# Substitutions in a minibinder against the regulator of nucleoside diphosphate kinase

The target was the regulator of nucleoside diphosphate kinase from Planctomycetia.

Target sequence: MVTKRQIIISKGDHERLKNLFFSGVAATFSDKPYLQSLQGELDSARILLPEEIPPDIVTMNSTIRLRQLHSKEIETYTLVFPADANIAEGKLSVLAPIGTAILGYRVGDRVEWQVPSGAIQFKIEELVFQPERDGVVV

Starting binder sequence: SEEEVRKRAKELLKENPEVTEEEFEKEYEEIIKEHGDNAELFGADPEDIVAFIKEKKKAEAAQ

Predicted structure:
Amino acid sequence: MVTKRQIIISKGDHERLKNLFFSGVAATFSDKPYLQSLQGELDSARILLPEEIPPDIVTMNSTIRLRQLHSKEIETYTLVFPADANIAEGKLSVLAPIGTAILGYRVGDRVEWQVPSGAIQFKIEELVFQPERDGVVV
Amino acid sequence: SEEEVRKRAKELLKENPEVTEEEFEKEYEEIIKEHGDNAELFGADPEDIVAFIKEKKKAEAAQ
């Protein structure tokens, strides 16, 4: 997947994500194409203060509904930093392939991923909770 | 494949001794159970799993 759009990210999230790549995660999987893509997106991101974040942007700790376009199934995830990931609770790491594809994008955007069985397409159907819109941002 | 995942995992665990095989297996099996054929999209690669565990341990140590 090639992502050429400029993502929108809060200043705090940007700093924390850059630190993840700098401080150690890079040594474990720095050659993964989807992570190289995310690093490029972070380097060219539009960095905003929390109060400036548009209400339809997927941010860290946002809860979203993803629709798989072929099956029509909708799944709900909270996009989290790796340390908070939890499969049973629907907490999806931002460093997982699908997480890297949705961070900083808008409700309505579509993402495509190649798997052995063919291309899988997801749509960002709804942003159920966004910390910047609905909660307290650190 | 599952055999390739486990082979790669053994290599990574040598380089990352703070992550145990038991911890790796637990996370891998949870992702497979939840996502089946889509597991790779949700972080079932050995590198992703090792990174998740390392970050969790780092966060626990900081408490």

All structures and effects on binding were computed with a model, not measured.

## E47D

E47D was predicted to be harmless, and the starting design remained the reference, the best so far. On the binder's third helix, aspartate kept glutamate's contact with target F29 and its salt bridge to target K32, so the shorter acid apparently reached far enough.

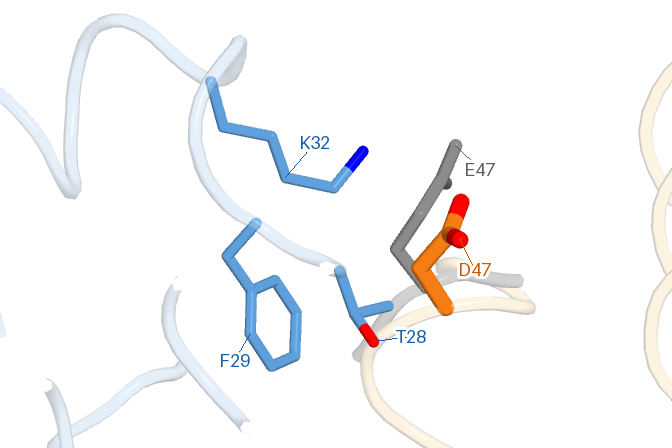
E47D near target T28, F29 and K32, with the old side chain gray, the new one orange and target residues blue. In every panel, a dashed line is a polar contact in that particular model; the description keeps to bonds found in a majority of the models.

## D48L+A51F

By the model, D48L+A51F made binding far more likely, and this design became the reference. On helix 3, leucine traded aspartate's hydrogen bond to target Y34 for packing against target F29 and L95. Where alanine had touched only F29, phenylalanine also reached target L20, V25, P82 and L95. Shielding this hydrophobic patch from water probably drove the gain, though neither substitution was tested alone.

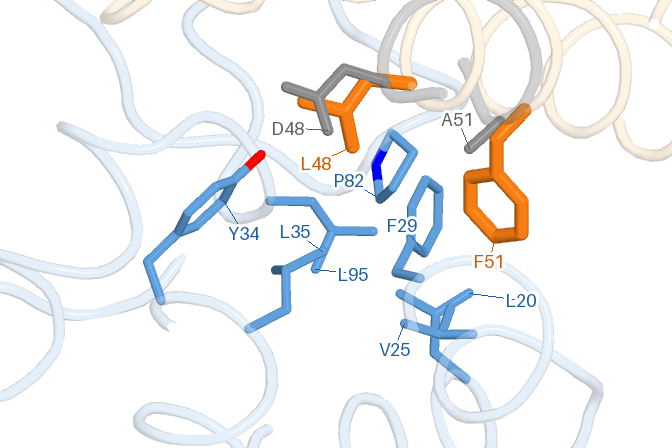
D48L+A51F among target L20, V25, F29, Y34, P82 and L95.

## H35W+N38L

The pair H35W+N38L was predicted to be neutral and was not kept. Tryptophan preserved histidine's contact with target Y77, added a hydrogen bond to it and reached target E75. In the binder's loop, leucine rested against target I120, which asparagine had only grazed. However, binder E30 and E34 lost contact with target I87, and E34 came near the like charge of target E75, perhaps cancelling those gains.

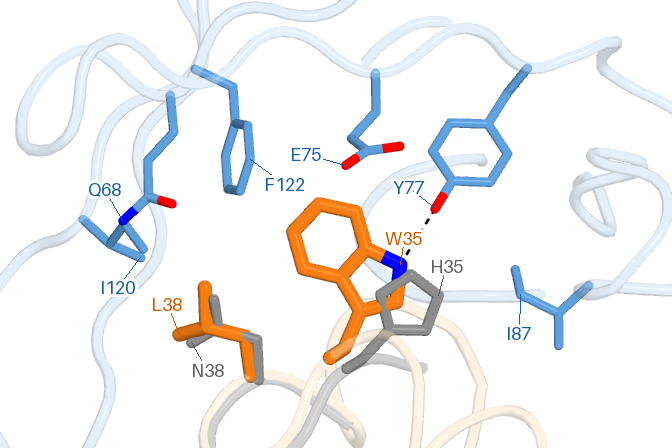
H35W+N38L beside target E75, Y77, I87 and I120.

## F42I+L48F

With F42I+L48F, the design was far less likely to bind, by the model, and the reference stood. Binder F42 had lain against target Y77 and I98, and binder L48 against target F29 and L95. The model could not place the new design reliably, so there were no new contacts to explain the loss.

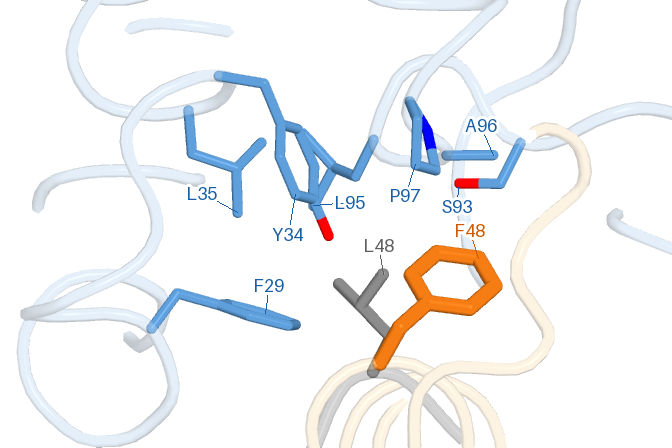
L48F with target F29, Y34, L95 and A96.

## E34R+F52L

E34R+F52L was predicted to be helpful, and both substitutions joined the reference. On helix 2, arginine leaned on target I87 as glutamate had. On helix 3, the smaller leucine touched target A85 instead of P82. Reversing the charge or reducing the bulk may have helped, but these modest contact changes did not settle the cause.

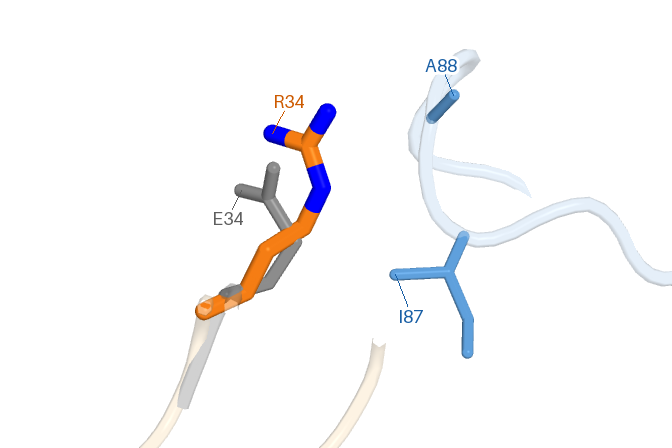
E34R next to target I87 and A88.

## F51K+L52F

F51K+L52F was predicted to be very harmful and was discarded. Lysine kept contact with target V25 and F29 but lost L20, P82 and L95. The restored binder F52 met target P82 and S93 instead of A85. Putting a charge on the hydrophobic patch was plausibly costly, although the change at position 52 may have contributed.

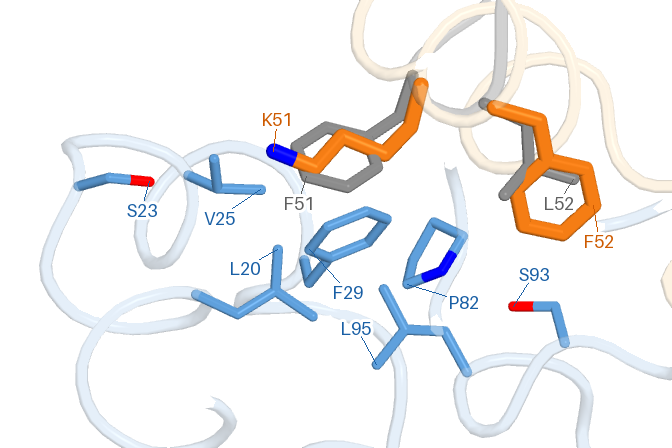
F51K+L52F among target L20, V25, F29, P82, S93 and L95.

## R34P+K56L

The model found binding less likely with R34P+K56L, so neither was retained. Proline gave up arginine's contact with target I87, while leucine still touched target A83 but lost lysine's hydrogen bond to the target A85 backbone. Binder E30 also left target I87, and binder L48 left target L95. Proline lacks the backbone hydrogen that helices use for bonding and may have disturbed helix 2.

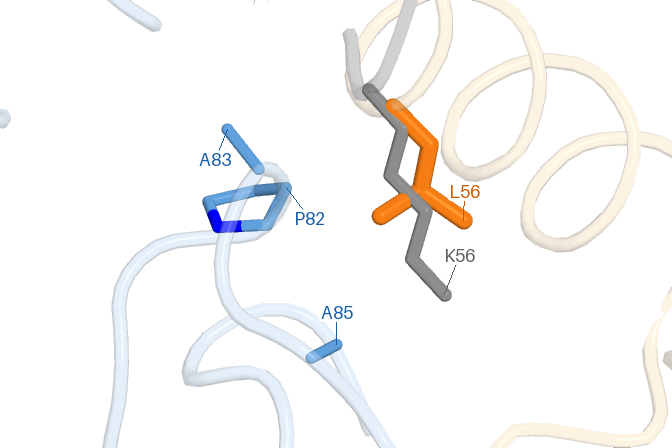
K56L beside target P82, A83 and A85.

## I31W

On its own, I31W was predicted to be strongly harmful, leaving the reference unchanged. Both side chains touched target I87 from helix 2, and binder H35 now touched it too. The contacts did not explain the drop; possibly the large ring fitted poorly in a space suited to isoleucine.

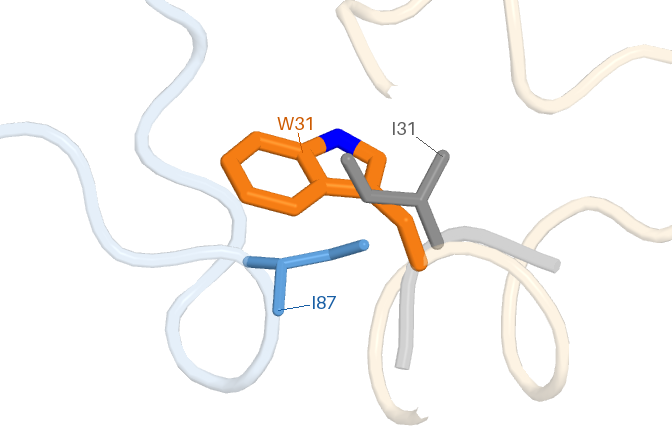
I31W next to target I87.

## E47D with E34R+D48L+A51F+F52L in place

Repeated on the current reference, E47D was again predicted to be harmless and was not adopted. Either acid touched target F29 and formed the salt bridge with target K32, suggesting that side-chain length still mattered little here.

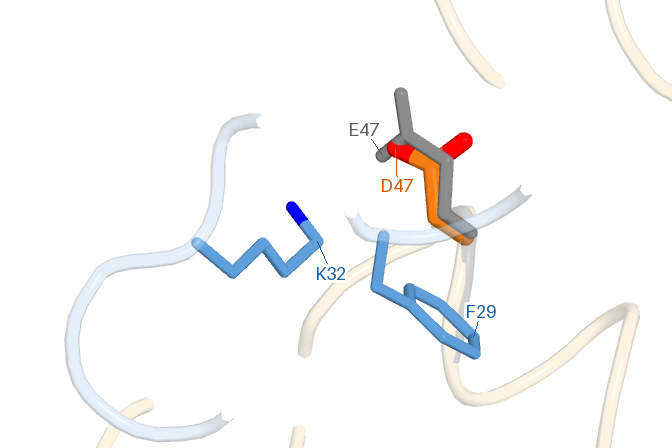
E47D with target F29 and K32.

## L52N

L52N made the design more likely to bind, by the model, and was carried forward. Asparagine kept leucine's contact with target A85, reached P82 and formed a hydrogen bond with S93. Its amide probably suited the serine hydroxyl, to which leucine offered no polar partner. Elsewhere, binder E27 gained contacts with target N86 and I87, including a hydrogen bond to the I87 backbone, which may also have helped. The gain came despite binder E47 losing its salt bridge to target K32.

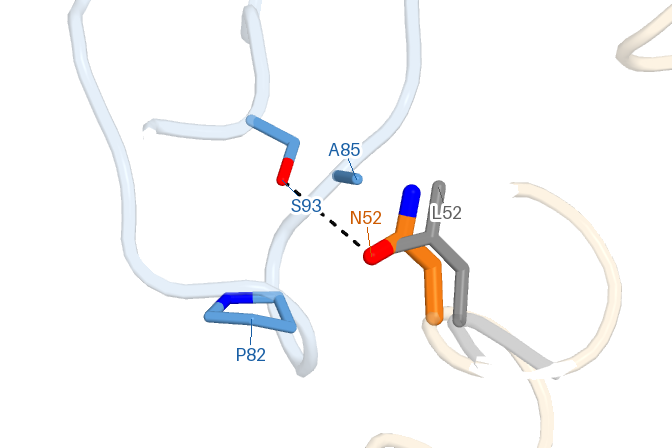
L52N near target P82, A85 and S93.

## K56R

The predicted effect of K56R was neutral, so lysine stayed. Arginine on helix 3 still rested on target A83 but lacked lysine's hydrogen bond to that residue's backbone. That bond therefore seemed dispensable.

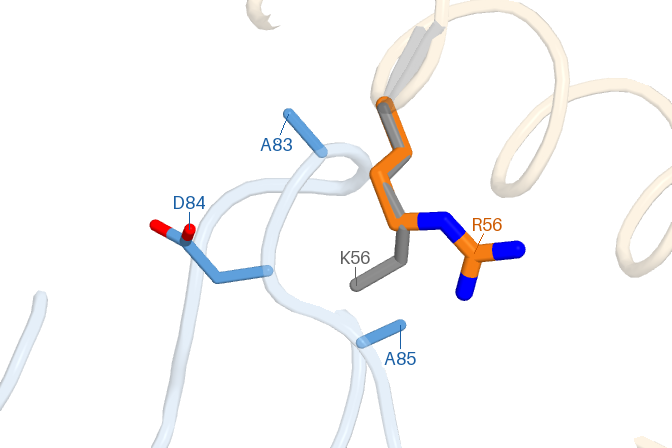
K56R alongside target A83, D84 and A85.

## N52F+E55M

Binding was far less likely with N52F+E55M, by the model, and the design was dropped. Phenylalanine touched target P82, A85, S93 and L95 but could not replace asparagine's hydrogen bond to S93. Methionine contacted target P82 and A83, as glutamate had, while binder E27 lost its hold on target N86 and I87. The missing hydrogen bonds may have outweighed the extra packing, though removing the charge at position 55 could also have mattered.

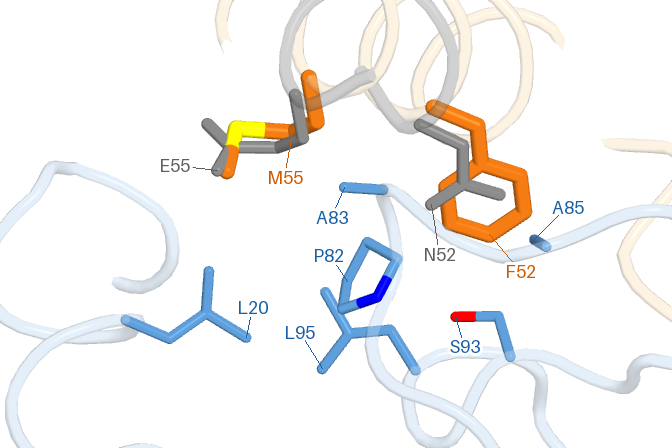
N52F+E55M among target P82, A83, A85, S93 and L95.

## N52Y+K56L

N52Y+K56L was predicted to be harmless but did not replace the reference. Tyrosine retained asparagine's contacts with target P82 and A85 and also hydrogen-bonded to S93. Leucine lost lysine's bond to the target A83 backbone and only brushed that residue. Compared with the preceding design, this suggested that position 52 could accept a ring that carried a polar group, although the accompanying substitutions differed.

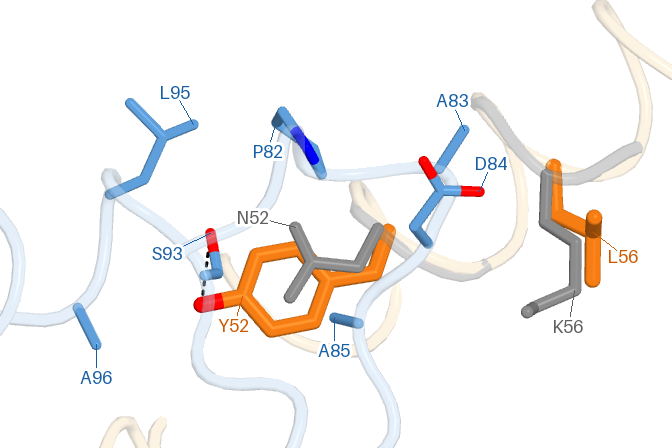
N52Y+K56L near target P82, A83, A85 and S93.

## E47L+K56R

By the model, E47L+K56R left binding about as likely as before, and the reference held. Leucine kept glutamate's contact with target F29 and added T28, which binder F51 now reached as well. Arginine again touched target A83 without the hydrogen bond. Extra packing at T28 apparently offered little.

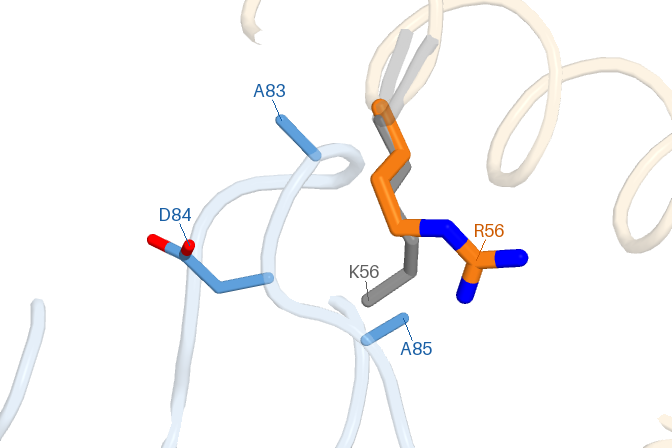
K56R with target A83, D84 and A85.

## L41I

The loop substitution L41I was predicted to be neutral and was set aside. Isoleucine preserved leucine's backbone-to-backbone hydrogen bond with target I98 and its packing against target W113 and F122, and added V115. These equally sized hydrophobic side chains seemed interchangeable here.

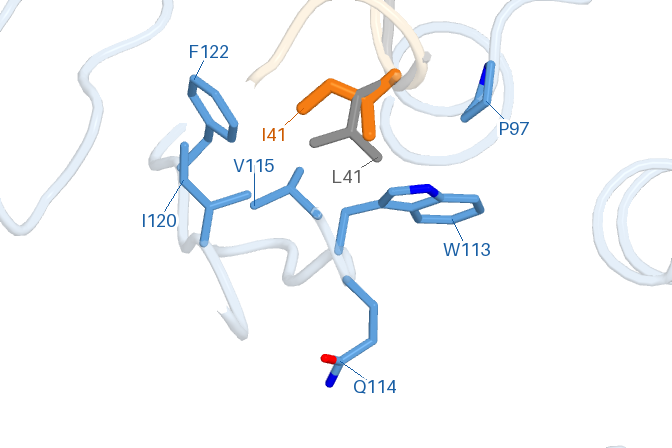
L41I beside target W113, V115 and F122.

## L41Y+F51M

L41Y+F51M was predicted to be harmful and was not kept. Tyrosine maintained the backbone bond to target I98 and touched P97, I98, W113 and V115, but lost F122. Methionine covered much of phenylalanine's patch but missed target L20. Binder E27 left target N86 and I87, while binder E47 regained its salt bridge to target K32. A poorer fit at either hydrophobic site could have accounted for the decline.

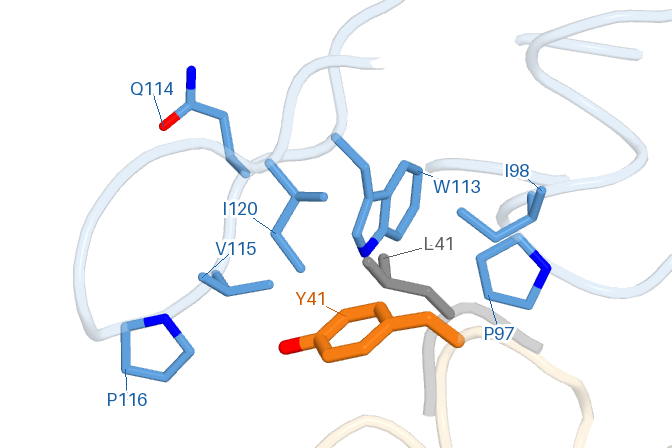
L41Y among target P97, I98, W113 and V115.

## The final design and what the target wanted

The best design was the reference established by L52N. It carried E34R+D48L+A51F+F52N relative to the start and was far more likely to bind, by the model.

Final binder sequence: SEEEVRKRAKELLKENPEVTEEEFEKEYEEIIKRHGDNAELFGADPELIVFNIKEKKKAEAAQ

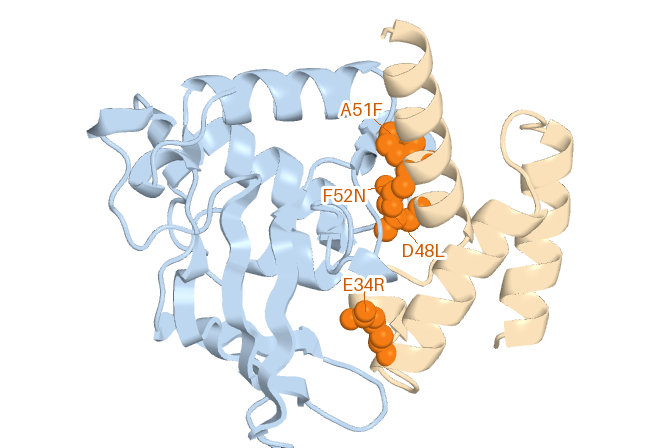
The whole final complex, with the target pale blue, the binder pale orange and side chains that differ from the start as orange spheres.

The predictions favored hydrophobic side chains at binder positions 48 and 51, with leucine and phenylalanine together covering target L20, V25, F29, P82 and L95. Next to them, position 52 did best with a hydrogen-bond partner for target S93, such as asparagine. In the binder's loop, the favored arrangement had leucine or isoleucine at 41, bonded through its backbone to target I98, and retained F42 against target Y77. On helix 2, it had E27, E30, I31 and R34 gathered around target I87. Binder positions 47 and 56 tolerated several side chains.

The predictions argued most directly against tryptophan at binder position 31. From paired substitutions, where blame could not be assigned, they also cautioned against proline in helix 2, lysine or methionine at 51, phenylalanine at 52, and the combination F42I+L48F.